The target is RNA polymerase subunit sigma-24 from Bacteroidota.

Target sequence: MEIDPKLIKDCQNGNRKAQFALYRLCYPLLMGVCLRYRKNEPDAAAMLNQAFLKILDNLDRLPGHVPFAAWAKRITINTLIDDFRKNRKVKELIASTSIQDLPEAQGGVDYNEADKQFDAEQLEGFIRQLPPMSSKVFNLFAIDGYPHTEISKMLDISEGTSRWHLASARKKLQEMIRNAMNASKIV

Starting minibinder sequence: MKSKEELKEILRENIRRHGTAKMDEEEISELADLLRRNLLPAEIYFFAFGGTAAFFEEIVRAMQ

A model of the two together, with the target as the first chain:
Amino acid sequence: MEIDPKLIKDCQNGNRKAQFALYRLCYPLLMGVCLRYRKNEPDAAAMLNQAFLKILDNLDRLPGHVPFAAWAKRITINTLIDDFRKNRKVKELIASTSIQDLPEAQGGVDYNEADKQFDAEQLEGFIRQLPPMSSKVFNLFAIDGYPHTEISKMLDISEGTSRWHLASARKKLQEMIRNAMNASKIV
Amino acid sequence: MKSKEELKEILRENIRRHGTAKMDEEEISELADLLRRNLLPAEIYFFAFGGTAAFFEEIVRAMQ
């Protein structure tokens, strides 16, 4: 995605039509990122809107040598992770009072078309069924390419804990994939 | 297109080179079947077994 420098300048000057144009250009890229980290469209859209406000607020800090898309994606991922950290701290304080932690993934019926091979929606659904921390570590490491040293800082966990979550996520995904393959063979 | 045996060799070379995916021959065979049918499920299968997006991109390029 290439963004006209004039559009960026107009956004910096507070031009609302320019800001809307930039939002529309970013929407497919940033919504795709948000949907990997949030389980439903309303939550993903809310996170995208928060991230876009930060993008607008930081346009004057865009490095000249960094592609806008990469810069905007990083802001969006940081926004998603900051929100997760805040919610995790609240859950940890509540858990010290014996409240059971629940995965963010909902066990709603995915429309799996049993007469079809694996599709991307089914497999993305498996990732969303992971425990929340494991899902975040898997997204950050395997898909978004962050090293464990950076993930540990982003999520306020040790590198060993980050590696453990990745291994746990992979084990659970392998089980889900194996189970789905066995069901396909029966049919 | 590449044959299943050619795909398995591409996968073995990728795994050897990077050392991060640990797949046995049955898992390699299953991933090769997925690669022939649909890249998106193949990618997630690969990620589940230790792969990353960068290494998957290498596999896709080698298939071409």

All structures and outcomes here are computational predictions of the interface and its quality, and none has been checked by experiment.

The first variant combines L34W and T52W and scores far below the starting design. Binder Leu34, in helix 2, and Thr52, in a loop, originally just graze target Phe118 and Ala142, respectively. With two tryptophans, the binder cannot be placed reliably. Excess bulk is a plausible cause, but neither mutation can be singled out.

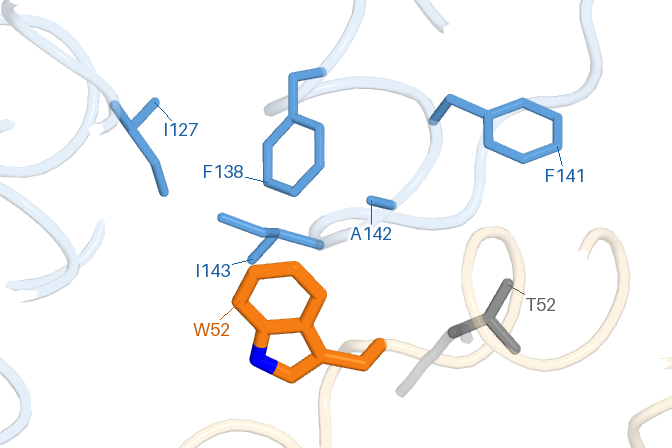
T52W is shown with target Phe138, Phe141, Ala142 and Ile143, with the old side chain in gray, the new one in orange and target residues in blue. Each close-up shows one of several predicted models, with close polar atoms joined by dashes; only those that persist from model to model count as bonds in the text.

F49Q is predicted to be deleterious. Binder Phe49, in helix 3, rests against target Gln174, whereas the glutamine variant has no dependable binding geometry. The broad aromatic face probably supplies packing that a flexible, polar side chain cannot replace.

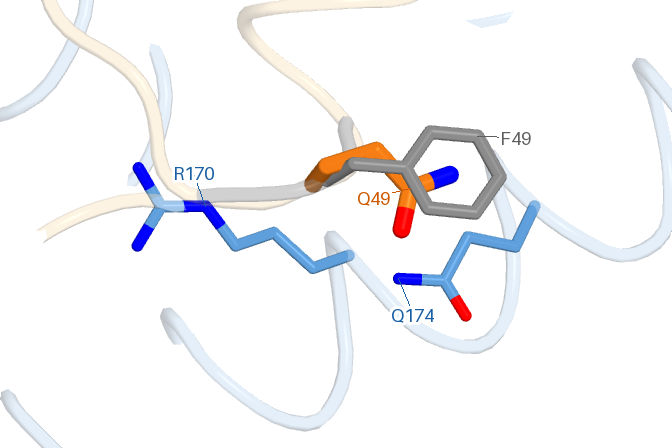
F49Q is overlaid on the earlier design's pose beside target Arg170 and Gln174.

Pairing R37L with F49Q also scores below the start. Binder Arg37, in helix 2, packs against target Gln117 and forms a hydrogen bond to it, which a leucine side chain cannot do. The variant's placement is uncertain, and because F49Q is unfavorable alone, the effect of R37L remains unresolved.

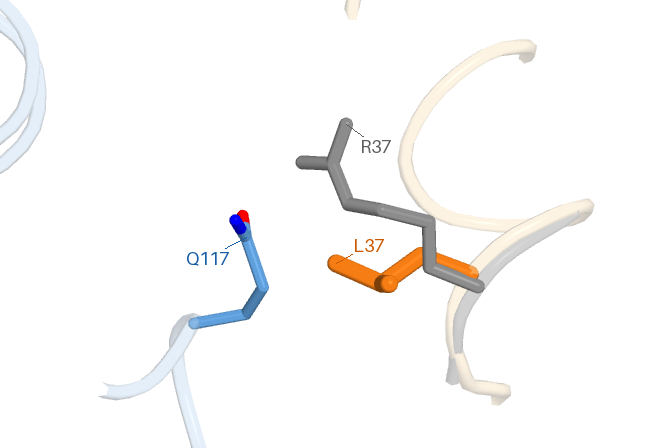
R37L is overlaid on the earlier design's pose next to target Gln117.

Together, Y45M and T52I are predicted to be deleterious. Before the change, binder Tyr45 in helix 3 lies against target Ile177, and binder Thr52 brushes target Ala142. Afterward, no convincing complex emerges. Either losing the ring or enlarging the loop residue could be responsible.

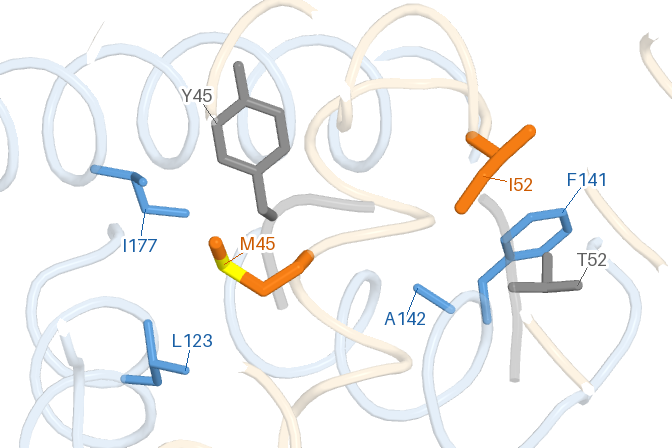
Y45M and T52I appear with target Leu123, Phe141, Ala142 and Ile177.

The P41A variant scores far above the start and becomes the working design. Binder Pro41, in helix 3, contacts target Asp119, while alanine meets both Asp119 and Ala120. Alanine favors helices and restores the backbone NH that proline lacks, so it may let this part of the helix settle more closely against the target.

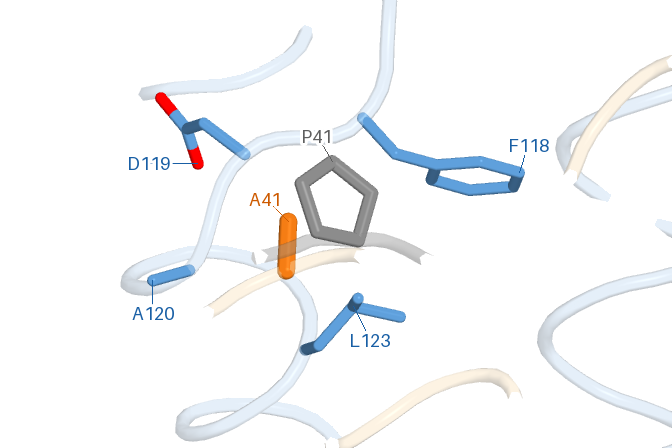
P41A is shown among target Phe118, Asp119, Ala120 and Leu123.

Adding L34W and F47E is predicted to be strongly deleterious. In the working design, binder Leu34 leans on target Phe118, and binder Phe47 in helix 3 covers target Phe138, Ala142 and Ile143 while its backbone hydrogen-bonds to Arg170. The variant lacks a reliable pose. A carboxylate on this nonpolar patch is probably costly, although L34W may share the blame.

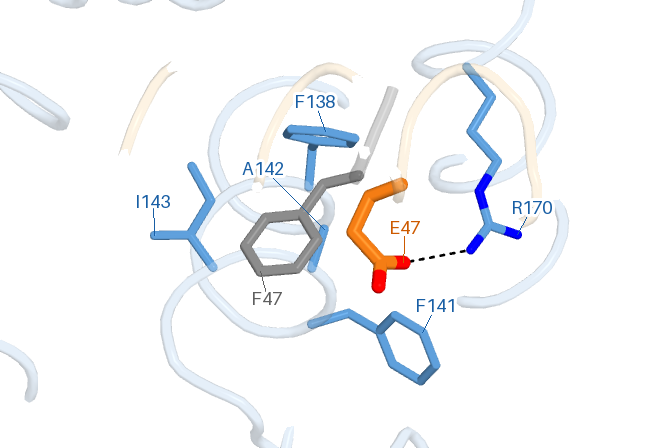
F47E is shown with target Phe138, Phe141, Ala142, Ile143 and Arg170.

With G51Y, the binder scores far below the working design. Its loop residue Gly51 makes a backbone hydrogen bond to target Arg170, and with tyrosine there, the complex is no longer well defined. The loop may need a backbone shape that glycine adopts more easily than other residues.

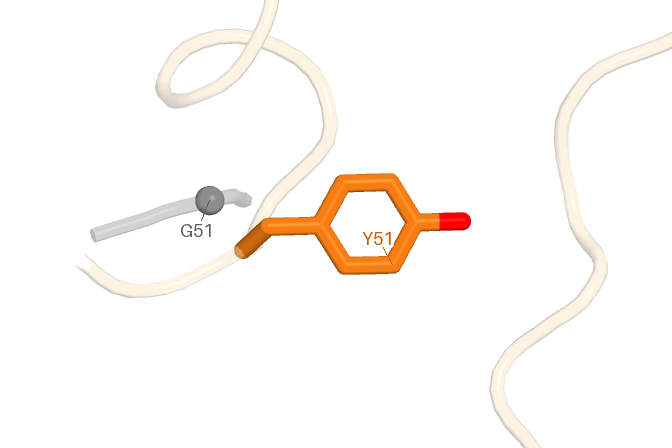
G51Y is shown with no target residue near enough to be drawn.

The combination of F47V and A48I is predicted to be beneficial, and both mutations are carried forward. Binder Val47 retains target Ala142 but gives up Phe138 and Ile143. Next to it, Ile48 extends alanine's packing on target Leu173 to Phe138, Gln174 and Ile177. The backbone hydrogen bonds to target Arg170 and Gln174 persist, and binder Ile44 gains target Ala120. Fuller hydrophobic packing at position 48 could explain the gain, but neither mutation is tested alone.

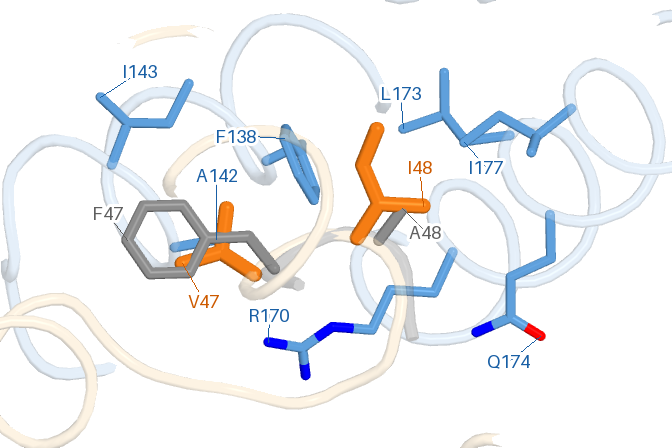
F47V and A48I appear with target Phe138, Ala142, Arg170, Leu173, Gln174 and Ile177.

A variant carrying E26Q and I48W scores far below the working design. Binder Glu26, in helix 2, contacts target Met181 and forms a salt bridge with Lys185, while binder Ile48 sits among target Phe138, Leu173, Gln174 and Ile177. No trustworthy arrangement is found for the variant. Glutamine lacks the charge for the salt bridge, and tryptophan may overfill the isoleucine site.

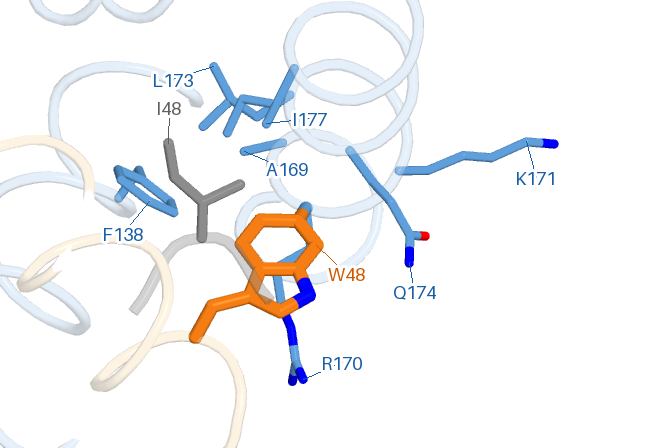
I48W is shown with target Phe138, Arg170, Leu173, Gln174 and Ile177.

For N38Q with G51Q, the predicted effect is strongly deleterious. Binder Asn38, in a loop, only skims target Asp119 and Ala120, whereas binder Gly51 provides the backbone bond to target Arg170. As with G51Y, the binder's position becomes uncertain. This fits a need for glycine at position 51, without ruling out a cost from N38Q.

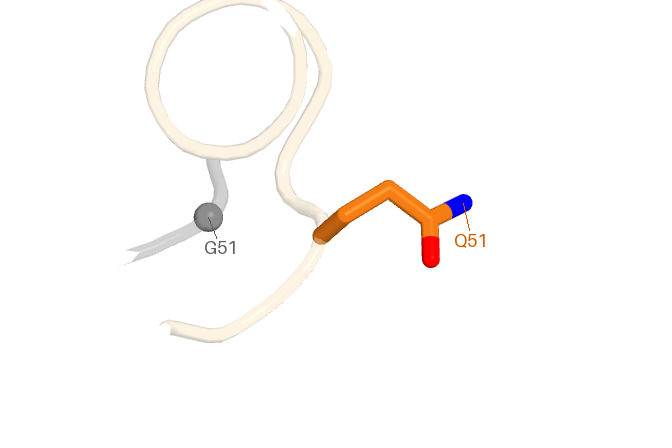
G51Q is shown with no target residue within drawing distance.

R37Y plus I44V scores far below the working design. Binder Tyr37 lies against target Gln117 and Asp119 but lacks arginine's hydrogen bond to Gln117. In binder helix 3, Val44 keeps target Leu123 and loses the contacts that isoleucine makes with Ala120 and Glu124. Both the missing bond and the shorter reach may contribute.

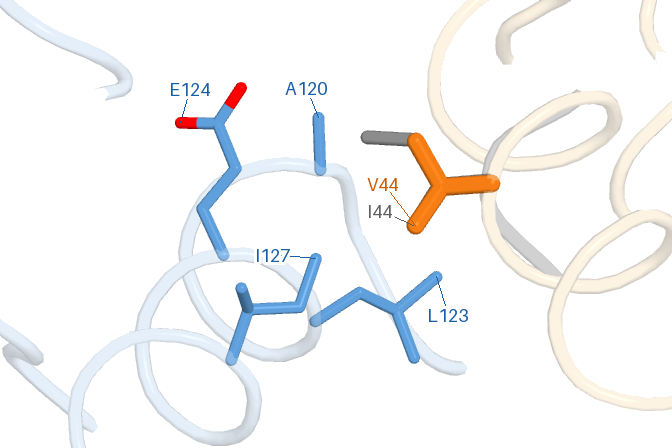
I44V is shown beside target Ala120, Leu123, Glu124 and Ile127.

Introducing E30F and Y45F is predicted to be deleterious. Binder Phe30, in helix 2, keeps glutamate's contact with target Phe118 and adds Met181. Binder Phe45 still meets target Ile177, but both it and binder Leu34 lose touch with Phe118. Thinner packing around that target ring may outweigh the added contact.

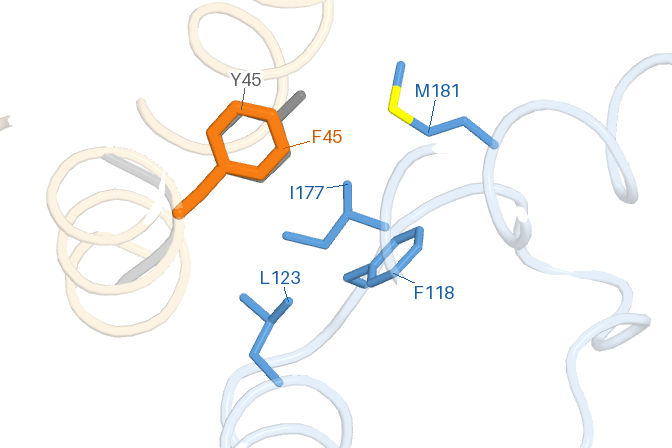
Y45F appears with target Phe118, Leu123, Ile177 and Met181.

I44F is predicted to be neutral and is not adopted. The binder's new ring keeps target Ala120, Leu123 and Glu124 and also reaches target Arg36, Ile127 and Ile143. Elsewhere, binder Val47 gains target Phe138, and binder Ala53 gains target Ile143 and a backbone hydrogen bond with Ala142. However, binder Tyr45 and Ile48 lose target Phe118 and Phe138, respectively, so the gains and losses may cancel.

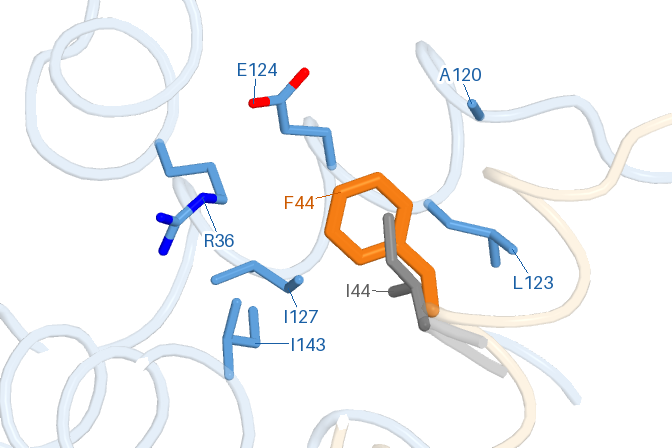
I44F is shown among target Arg36, Ala120, Leu123, Glu124, Ile127 and Ile143.

The variant with A41F and F49S scores far below the working design, and the binder docks differently. Its residue 41 leaves target Asp119 and Ala120 for Phe126, Ile177, Ala180 and Met181. Its residue 49 trades packing on target Gln174 and Ile177 for a hydrogen bond to Arg170. A ring may not fit where alanine sits, and removing Phe49 may further loosen the original arrangement.

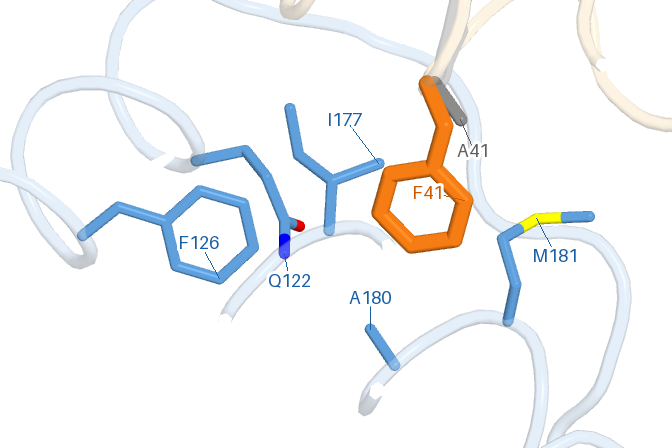
A41F is shown with the old binder overlaid on the new pose, near target Phe126, Ile177, Ala180 and Met181.

E43R and A53P jointly score above the working design, and both are kept. Binder Glu43, in helix 3, has no persistent partner on the target, whereas arginine hydrogen-bonds to the backbone of target Ala142. In binder helix 4, Pro53 turns alanine's marginal contact with Ala142 into packing on target Phe141 and Ala142. Binder Ile44 exchanges target Ala120 and Glu124 for Phe138 and Ile143, and binder Val47 gains Phe138. The pair appears to improve the fit around target Ala142, although each mutation's share is unknown.

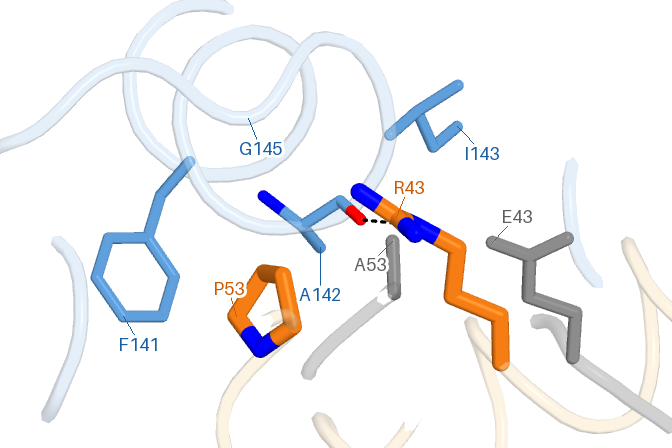
E43R and A53P appear with target Phe141, Ala142, Ile143 and Gly145.

L40M scores about level with the working design and is not retained. Binder Leu40, in helix 3, spans target Ala120 and Ile143, while methionine contacts only Ile143. The Ala120 contact seems dispensable when a hydrophobic residue of similar size occupies this position.

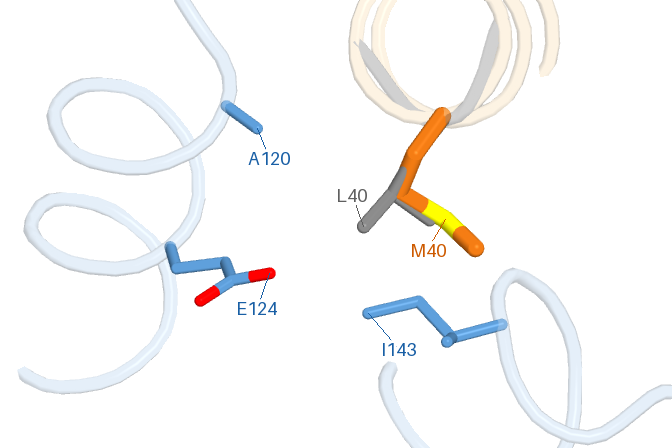
L40M is shown with target Ala120, Glu124 and Ile143.

The predicted effect of E27Q is neutral, leaving the working design unchanged. Neither glutamate nor glutamine at this site in binder helix 2 engages the target consistently, which probably explains why the charge matters little.

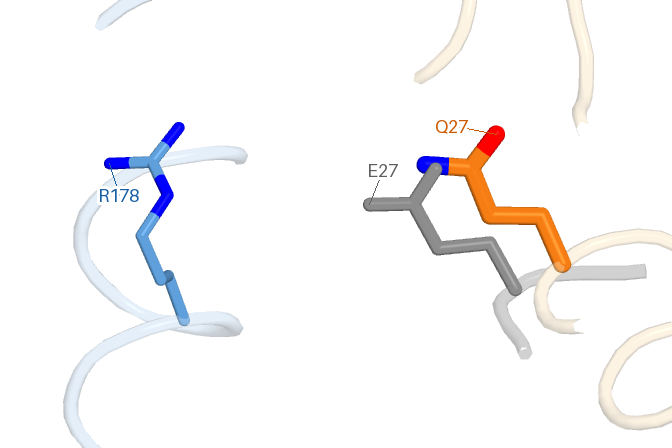
E27Q is shown with target Arg178.

Combining L34I with R43P is predicted to be strongly deleterious. Binder residue 34 stays peripheral, grazing target Phe118 before and both Gln117 and Phe118 afterward. Binder Pro43 loses arginine's hydrogen bond to target Ala142, and binder Leu40 and Ile44 lose target Ala120 and Phe138, respectively. Proline may distort helix 3 and displace these neighbors, though its effect is not separated from that of L34I.

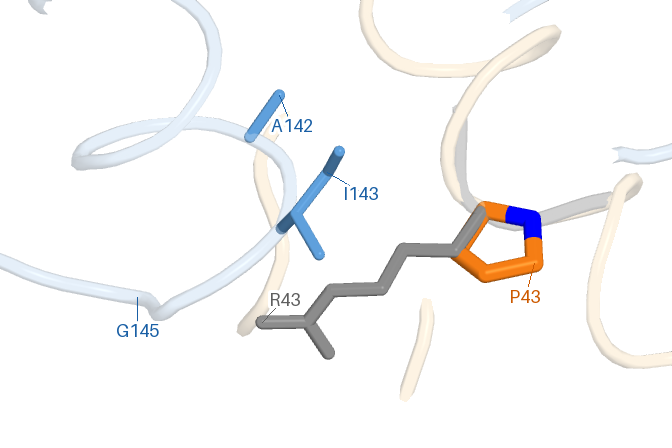
R43P appears beside target Ala142, Ile143 and Gly145.

The best design overall carries P41A, E43R, F47V, A48I and A53P. It scores far above the start, and its interface is predicted with confidence.

Final sequence: MKSKEELKEILRENIRRHGTAKMDEEEISELADLLRRNLLAARIYFVIFGGTPAFFEEIVRAMQ

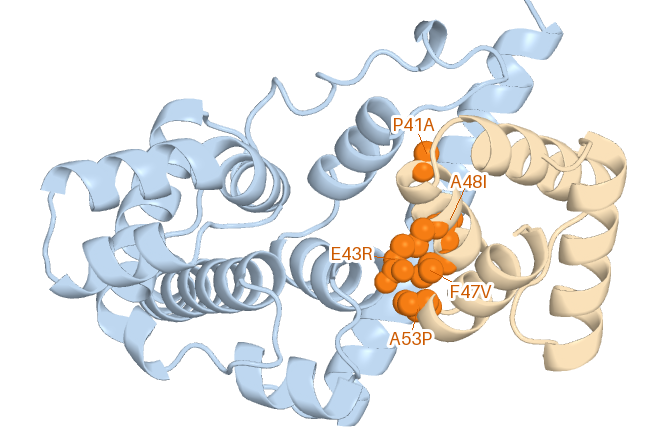
The whole final complex is shown with the target in pale blue, the binder in pale orange and the side chains that differ from the start as orange spheres.

Against this target, the predictions favor a binder whose helix 3 presents a closely fitted hydrophobic face. Alanine at position 41, against target Asp119 and Ala120, is the one gain traced to a single mutation. Binder Ile44 covers target Leu123, Ile127, Phe138 and Ile143, and the binder's Val47 and Ile48 together span target Phe138, Phe141, Ala142, Leu173 and Ile177. Binder Tyr45 and Phe49 add aromatic packing on target Ile177, with Phe49 also reaching Gln174. Methionine at position 40 and phenylalanine at 44 are tolerated without benefit.

Around that face, the favored binder pairs Arg43 with Pro53 near target Ala142 and keeps Gly51 for the loop that bonds to target Arg170. It also retains Arg37 beside target Gln117 and Phe118, and Glu26 opposite target Lys185, although support for these two comes only from paired mutations. The predictions disfavor glutamine at binder position 49 and tyrosine or glutamine at 51. Less certainly, the paired variants argue against large rings at 34, 41, 48 or 52, a negative charge at 47, a shorter side chain at 44 and proline at 43.